# A nanobody on the strands and loops of an acylphosphatase

The starting design was a 126-residue nanobody, modelled against the β-strands and adjoining loops of an acylphosphatase from Acidiplasma.

Target: MNCIHVIFYGNVQGIGFRAHIRARAISLGLYGWVKNLDDGSVESLICGDEDKIRELMKYAHKIPGAVIDRIVETPEKYDNINEFSIIH

Starting nanobody: QVQLVESGGGPVEAGGSLRLSCAASGRTSSNYFMAWFRQAPGKEREFLSVLPEGVPYTSIADSVKGRFTMSRDPAKITVYLQMNGLKPEDTAVYYCAAYDVDGPFSSRSEARYADWGQGTQVTVSS

Predicted starting complex, target first:
Amino acid sequence: MNCIHVIFYGNVQGIGFRAHIRARAISLGLYGWVKNLDDGSVESLICGDEDKIRELMKYAHKIPGAVIDRIVETPEKYDNINEFSIIH
Amino acid sequence: QVQLVESGGGPVEAGGSLRLSCAASGRTSSNYFMAWFRQAPGKEREFLSVLPEGVPYTSIADSVKGRFTMSRDPAKITVYLQMNGLKPEDTAVYYCAAYDVDGPFSSRSEARYADWGQGTQVTVSS
């Protein structure tokens, strides 16, 4: 399955960012996970249809309270992920 | 900064199985990806599998899908590569590698990885 690995840098923790990403990812039929990192960034793996991945990435900029300074994306390929989870 | 030591290689007959181990020691980051690569004689290093820290999902190369499985010891200091249905084409030096999560390259690219083991030889006889 085609995926991107993403790190969101900025003011992205403590504002419900992971919950918003998960909810929208599910509504778009996307799979993967989202996780807070110790440096204050948010890490995510987002798998599925490329057009829907792009929609999620646009949505991330509109999450209330979020200030995204930088995004790092790399292409990835993962086996049979059938959910979108928050990793604690 | 992380020290990686592979073991479990050796000679094996075609159709056989081996399990490789990679022990990690030294400075531990909470966000390491652990991966397996191999290099056959005269070829470039080839990605096999990666396991991100803290998640239950592995990525695996199409060339070995269904035959090779990557896993982790519940104690979290050792990763494994279970290799089944081995073929002469699987003859190679097998490497364990690791990197911190924050980098520009895909986890499938050898350029992403800063820490490498010395390798363990697998030789599959026909």

In CDR1, Ser30 hydrogen-bonded to the target's Asp38, and Phe33 rested on target His5. CDR2 lay across the target's Trp33, Lys35, Tyr78, Ile81, Glu83 and Ile87, while its Ser59 joined CDR3 in forming hydrogen bonds along the target strand from Pro75 to Lys77. Residues are numbered sequentially, not by an antibody scheme.

All structures and binding effects described here were predicted by computer, and none was measured. Each trial made one mutation in the nanobody and was compared with the template, the best design up to that point.

## The Thr74–Tyr78 strand and the CDR2 turn

In trial 1, F105W made the nanobody far less likely to bind, by the model. Phe105 in CDR3 had only grazed the target's Thr74, and with tryptophan there the complex could not be placed reliably. The larger ring may have been hard to accommodate at the margin of the interface.

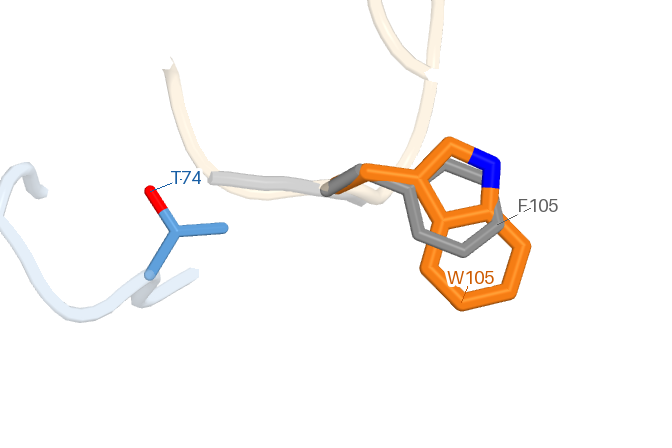
F105W laid onto the template's pose near target Thr74, with the old side chain in gray, the new one in orange and the target in blue. Here and below, any dashes link polar atoms that lie close in one sampled model; the text goes by what most predictions agree on, which may be fewer bonds.

Trial 2, S59G, also left the design much less likely to bind in the prediction. Ser59 in CDR2 had hydrogen-bonded to the backbone of target Lys77 and leaned against Tyr78. The variant had no dependable pose, perhaps because glycine lacks the hydroxyl and makes the chain more flexible.

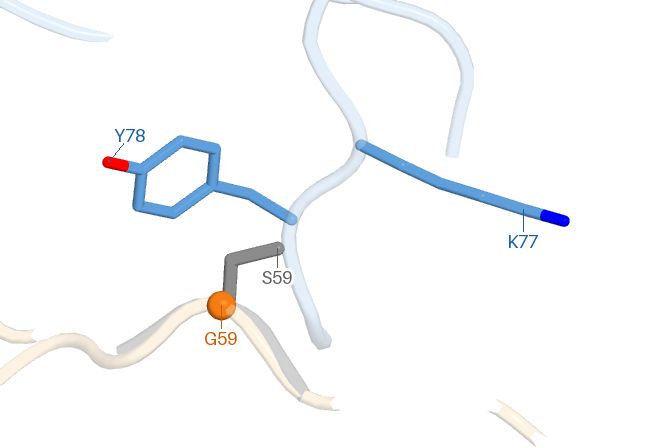
S59G laid onto the template's pose, beside target Lys77 and Tyr78.

With R108M in trial 3, predicted binding became far less likely. Arg108 in CDR3 had lain along target Lys77 and hydrogen-bonded to its backbone. Methionine keeps much of the length but has no side-chain donor, which may be why the model found no convincing arrangement.

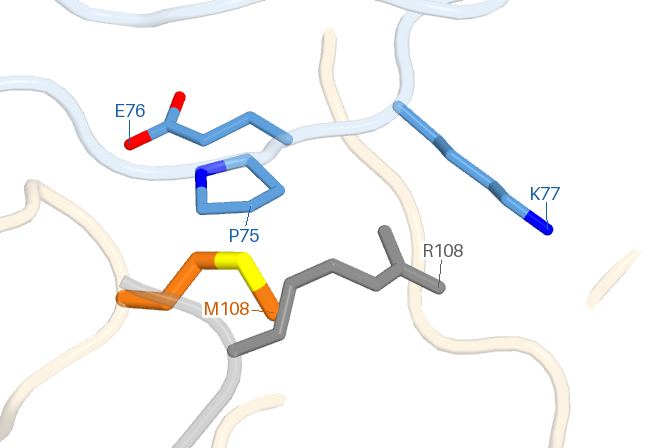
R108M with target Pro75, Glu76 and Lys77.

The G54R variant of trial 4 was less likely to bind, by the model. Gly54 in CDR2 had just brushed the target's Ile87, and the variant's position was uncertain. The contacts offered no explanation, although glycine can adopt turn conformations that arginine resists. The starting design remained the template.

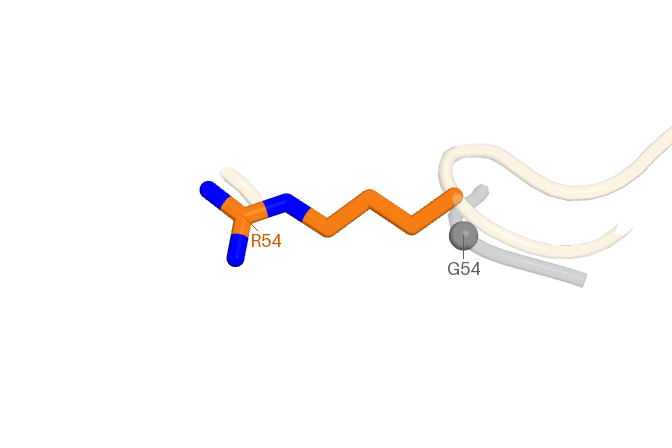
G54R laid onto the template's pose, with no target residue close enough to be drawn.

## The sheet around target His5, Trp33 and Tyr78

Trial 5 introduced F33Y, and the model judged the nanobody far more likely to bind. Where Phe33 in CDR1 had simply rested against target His5, Tyr33 hydrogen-bonded to both His5 and Glu43. Tyrosine keeps the ring and adds a hydroxyl that can donate and accept, which apparently suited this polar spot on the sheet. The variant became the template.

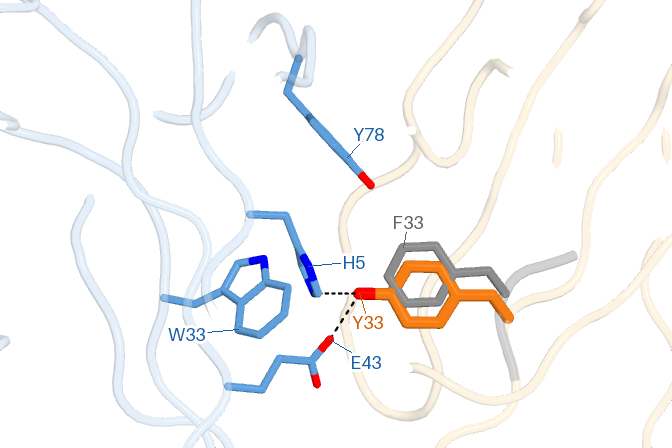
F33Y among target His5, Trp33, Glu43 and Tyr78.

P52I, in trial 6, made binding less likely in the model. Pro52 in CDR2 now sat against the target's Trp33, and isoleucine did the same. Since the contact survived, the cost may have come from losing proline's compact shape or its restraint on the backbone.

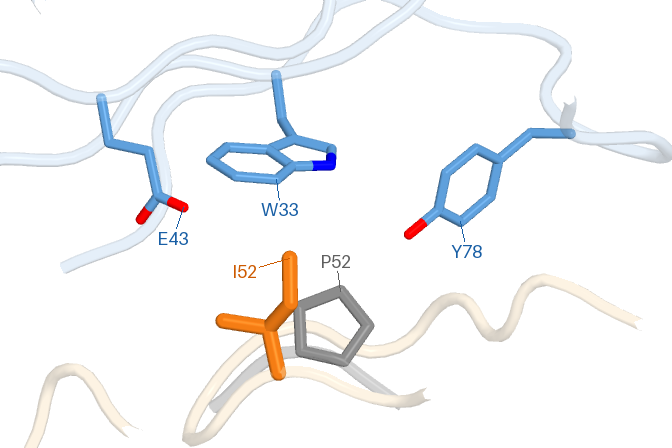
P52I with target Trp33, Glu43 and Tyr78.

In trial 7, the P52S variant was predicted to be much less likely to bind. Proline's contact with target Trp33 gave way to a complex with no reliable pose. Serine supplies neither the rigid ring nor much nonpolar surface, and both may have mattered here.

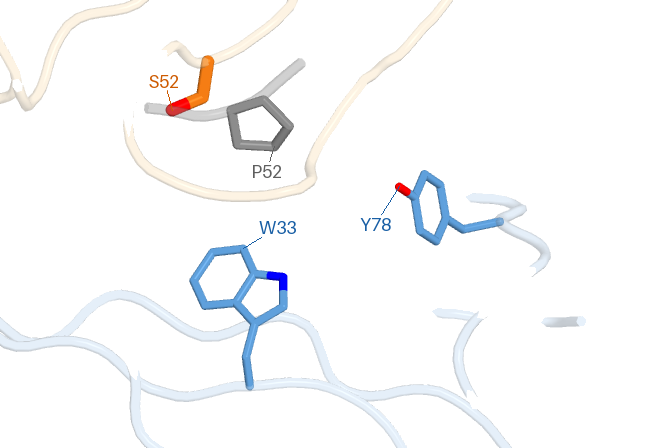
P52S beside target Trp33 and Tyr78.

Trial 8 repeated S59G on the Tyr33 template, and the design was again less likely to bind, by the model. This time a pose was obtained. Gly59 only skimmed target Lys77 and Tyr78, losing serine's hydrogen bond to the Lys77 backbone. A new contact between the nanobody's Pro52 and target Tyr78 evidently did not compensate.

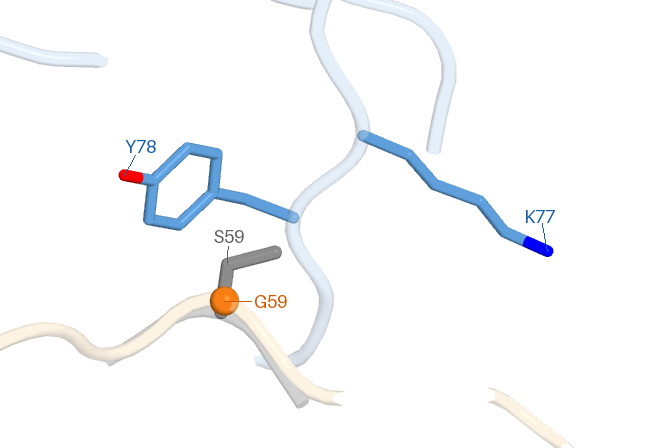
S59G next to target Lys77 and Tyr78.

## The target's Leu37–Asp39 and Tyr78–Glu83 stretches

The model rated D102Y, in trial 9, more likely to bind. Asp102 in CDR3 had made only glancing contact with the target's Ile7 and Tyr9. Tyr102 settled against Ile7, Leu37 and Asp39, and hydrogen-bonded to Asp39. A ring with a polar tip seemed well matched to a patch where aliphatic side chains border an acidic loop. The new template carried F33Y+D102Y.

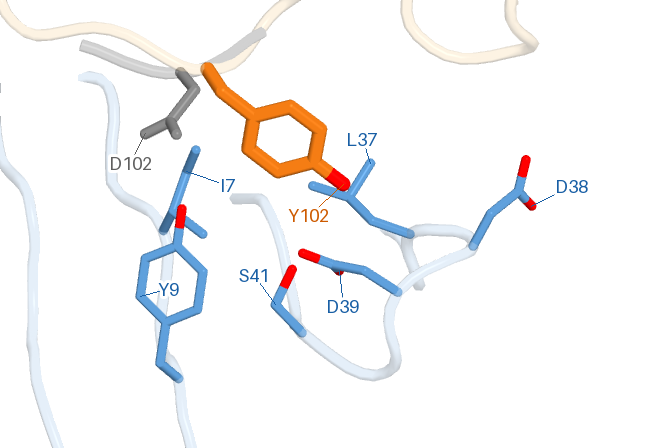
D102Y with target Ile7, Tyr9, Leu37, Asp38, Asp39 and Ser41.

After Y57Q in trial 10, the nanobody was far less likely to bind, according to the model. Tyr57 in CDR2 had spanned the target's Trp33, Tyr78, Ile81 and Glu83, with a hydrogen bond to Glu83. Gln57 kept only the contact with Ile81. Its flexible amide apparently could replace neither the broad ring nor the well-placed hydroxyl.

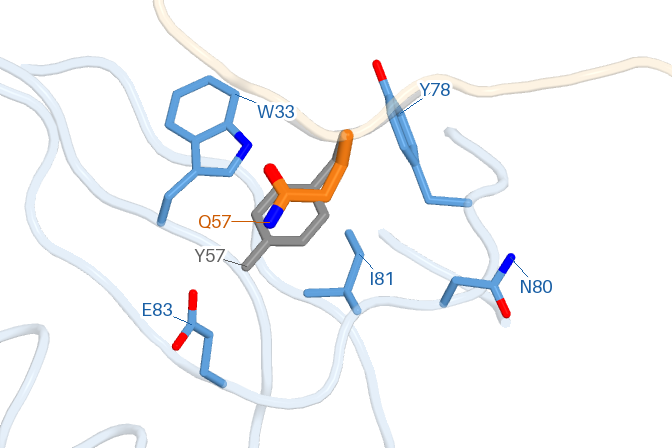
Y57Q among target Trp33, Tyr78, Asn80, Ile81 and Glu83.

Trial 11, V101R, gave a design predicted to be less likely to bind. Val101 in CDR3 had fitted against target Leu37 and Glu43, whereas arginine found no lasting partner despite the nearby carboxylate. The neighbouring Tyr102 left target Asp39 for His5 and Glu43, hydrogen-bonding to the latter. The compact valine may therefore have helped to position the tyrosine.

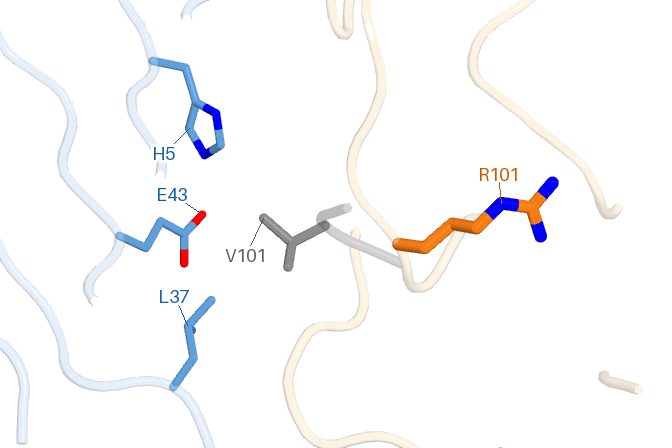
V101R with target His5, Leu37 and Glu43.

## The Thr74–Tyr78 strand

S59D made binding much less likely in the prediction for trial 12. Asp59 still touched target Tyr78 but lost serine's hydrogen bond to the Lys77 backbone, plausibly because a carboxylate cannot donate one. Elsewhere, the nanobody's Tyr57 left Tyr78, its Asp62 lost a salt bridge to Lys77, and its Ser106 lost a hydrogen bond to the Pro75 backbone.

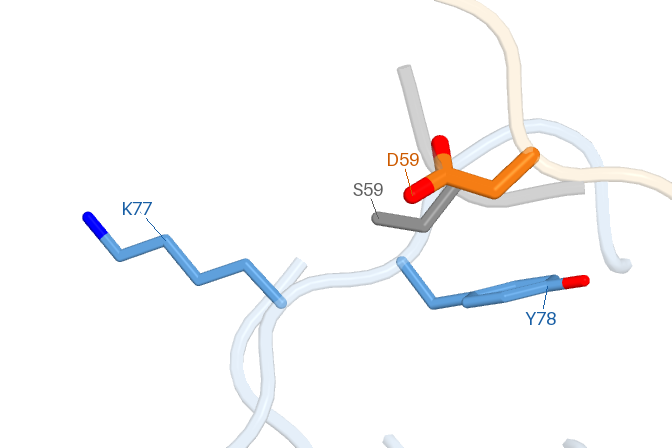
S59D beside target Lys77 and Tyr78.

With F105G in trial 13, the design was more likely to bind, by the model. Phenylalanine had scarcely met target Thr74, and glycine was just as lightly engaged with Thr74 and Glu76. The nanobody's Tyr102 gained a hydrogen bond to the backbone of target Asp39, while its Ser106 lost the bond to the Pro75 backbone. Removing a little-used ring may have let CDR3 settle, a reading consistent with the earlier tryptophan result. The template became F33Y+D102Y+F105G.

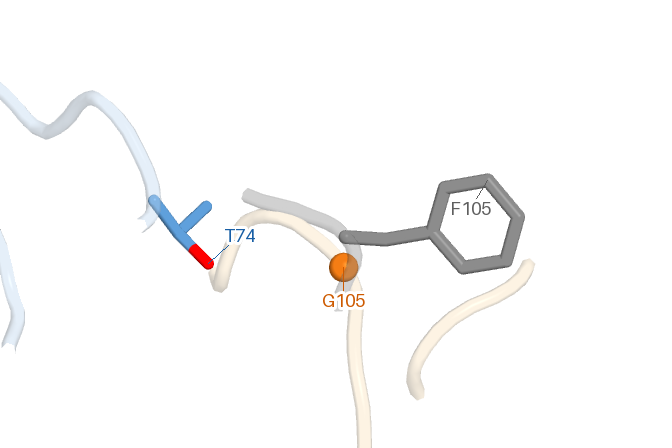
F105G near target Thr74.

Trial 14 tested R108Y, which the model found less likely to bind. In this template Arg108 only grazed target Glu76 and Lys77. Tyrosine lay against both and hydrogen-bonded to the Lys77 backbone, although the nanobody's Tyr57 lost its close fit against target Glu83. The local contacts did not explain the decline. Arginine's charge, absent from both tyrosine and methionine, may have been useful near this largely acidic surface.

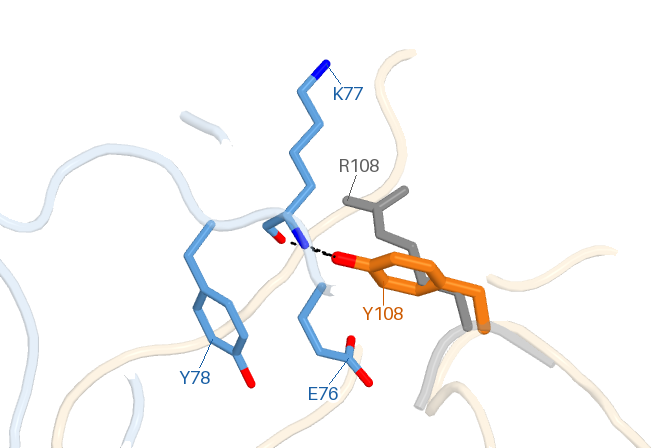
R108Y with target Glu76, Lys77 and Tyr78.

## The Asp39 loop

In trial 15, Y102L left the nanobody less likely to bind in the model. Tyr102 had covered target Leu37 and Asp39, hydrogen-bonding to both the side chain and the backbone of Asp39. Leucine still touched Asp39 but lost Leu37 and the hydrogen bonds. The nanobody's Ser30 gained a backbone hydrogen bond with target Lys35, apparently too little to make up the difference.

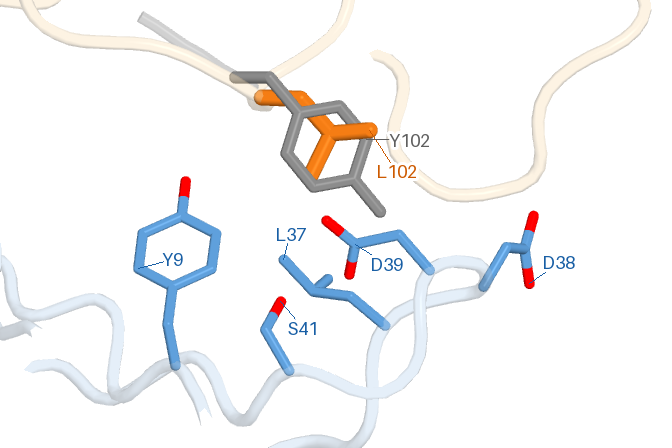
Y102L with target Tyr9, Leu37, Asp38, Asp39 and Ser41.

The Y102K variant of trial 16 was likewise predicted to be less likely to bind. Lysine gave up tyrosine's hold on target Leu37 and Asp39 and merely brushed Tyr9, forming no salt bridge with the acidic loop. The nanobody's Asp62 no longer lay near the like charge of target Asp79, but this did not rescue the design. Taken with aspartate and leucine, the result suggested that the site favored a ring and hydroxyl together.

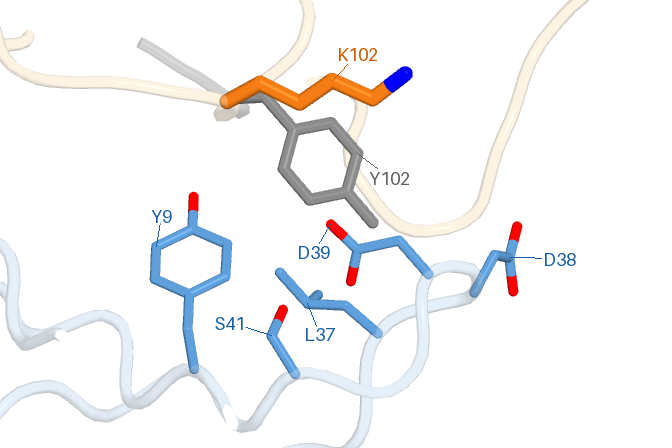
Y102K with target Tyr9, Leu37, Asp38, Asp39 and Ser41.

## Target Trp33, Lys35 and Pro75

Trial 17 returned to P52I, and on this template the model considered it far less likely to bind. Isoleucine again preserved proline's contact with target Trp33. The nanobody's Ser30 gained a backbone hydrogen bond with target Lys35, while its Tyr57 no longer lay snugly against Glu83. These shifts hardly accounted for so large a drop, and proline's shaping of CDR2 remained a plausible reason.

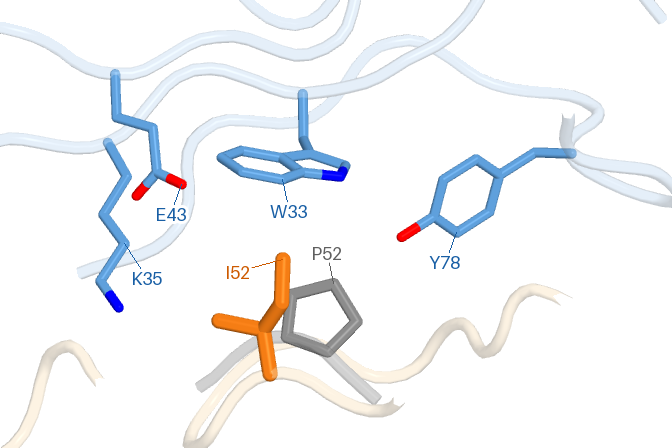
P52I with target Trp33, Lys35, Glu43 and Tyr78.

With S106K in trial 18, the nanobody was about as likely to bind as before, by the model. Ser106 in CDR3 had by now only faint contact with target Thr74, Pro75 and Glu76. Lysine stretched along Thr74 and Pro75 but made no salt bridge to Glu76. The extra contact brought no clear benefit and was not carried forward.

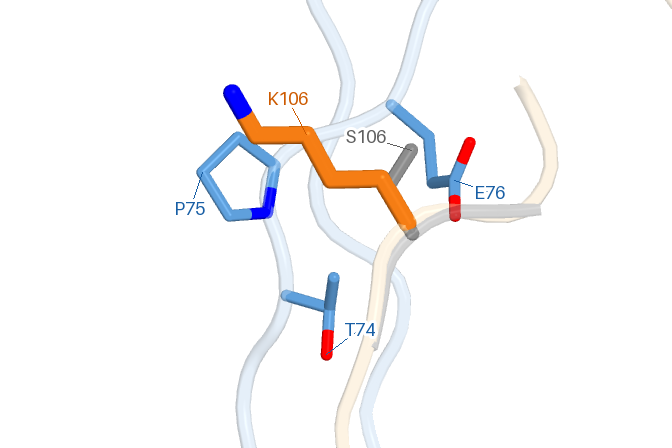
S106K along target Thr74, Pro75 and Glu76.

E53Y, in trial 19, left the predicted likelihood of binding essentially unchanged. Glu53 in CDR2 had made a backbone hydrogen bond with target Lys35, and Tyr53 kept it. A main-chain bond can survive a very different side chain, which probably explains the tolerance. The template stayed as it was.

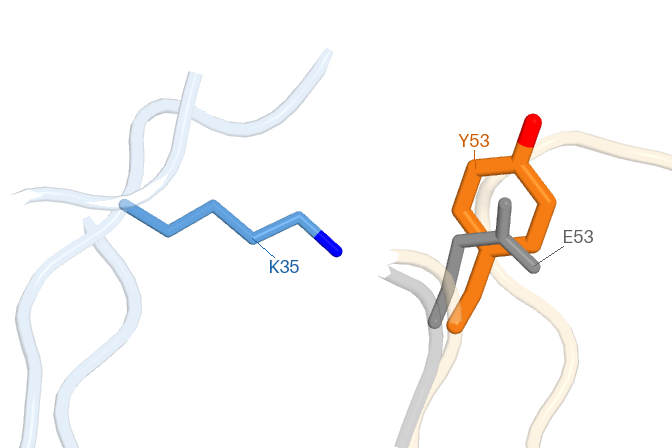
E53Y beside target Lys35.

## What the target favored

The best design was that of trial 13, F33Y+D102Y+F105G. By the model, it was far more likely to bind than the starting nanobody, and its interface was predicted with confidence.

Final nanobody: QVQLVESGGGPVEAGGSLRLSCAASGRTSSNYYMAWFRQAPGKEREFLSVLPEGVPYTSIADSVKGRFTMSRDPAKITVYLQMNGLKPEDTAVYYCAAYDVYGPGSSRSEARYADWGQGTQVTVSS

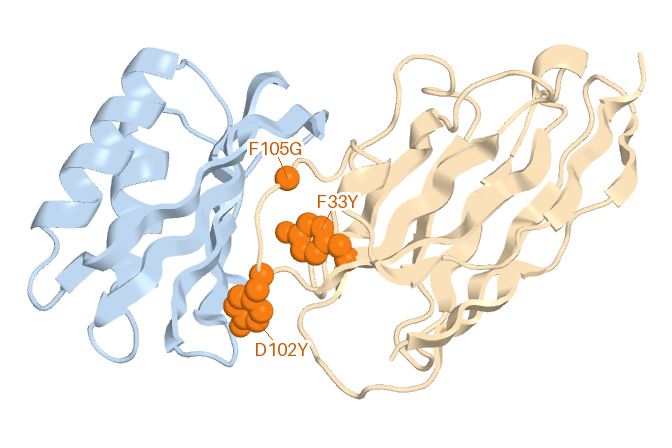
The whole final complex, with the target in pale blue, the nanobody in pale orange and the side chains that differ from the start as orange spheres.

The predictions favored tyrosine at three nanobody positions where a ring could bring a hydroxyl to a polar partner. Tyr33 bonded to target His5 and Glu43, Tyr57 lay on Ile81 and bonded to Glu83, and Tyr102 covered Leu37 and bonded to Asp39. Around them, the model preferred proline at 52 against target Trp33, a small hydrogen-bond donor at 59 for the Lys77 backbone, a compact valine at 101 against Leu37, glycine at 54 and 105, and arginine at 108.

Other contacts in the final model were never tested by mutation. The nanobody's Ser30 and Asn31 bonded to target Asp38, Val55 rested on Trp33 and Ile87, and Ser107 bonded to Glu76. Framework Lys65 formed a salt bridge with target Asp79, although framework Asp62 lay close to that same negative charge.

Positions 53 and 106 each tolerated the one replacement tried. The predictions argued against bulky rings at 105, aspartate or glycine at 59, and replacing Pro52 or any of the three tyrosines. Despite the target's many acidic residues, they also disfavored adding positive side chains at 54, 101 or 102, where no charge pair was seen to form.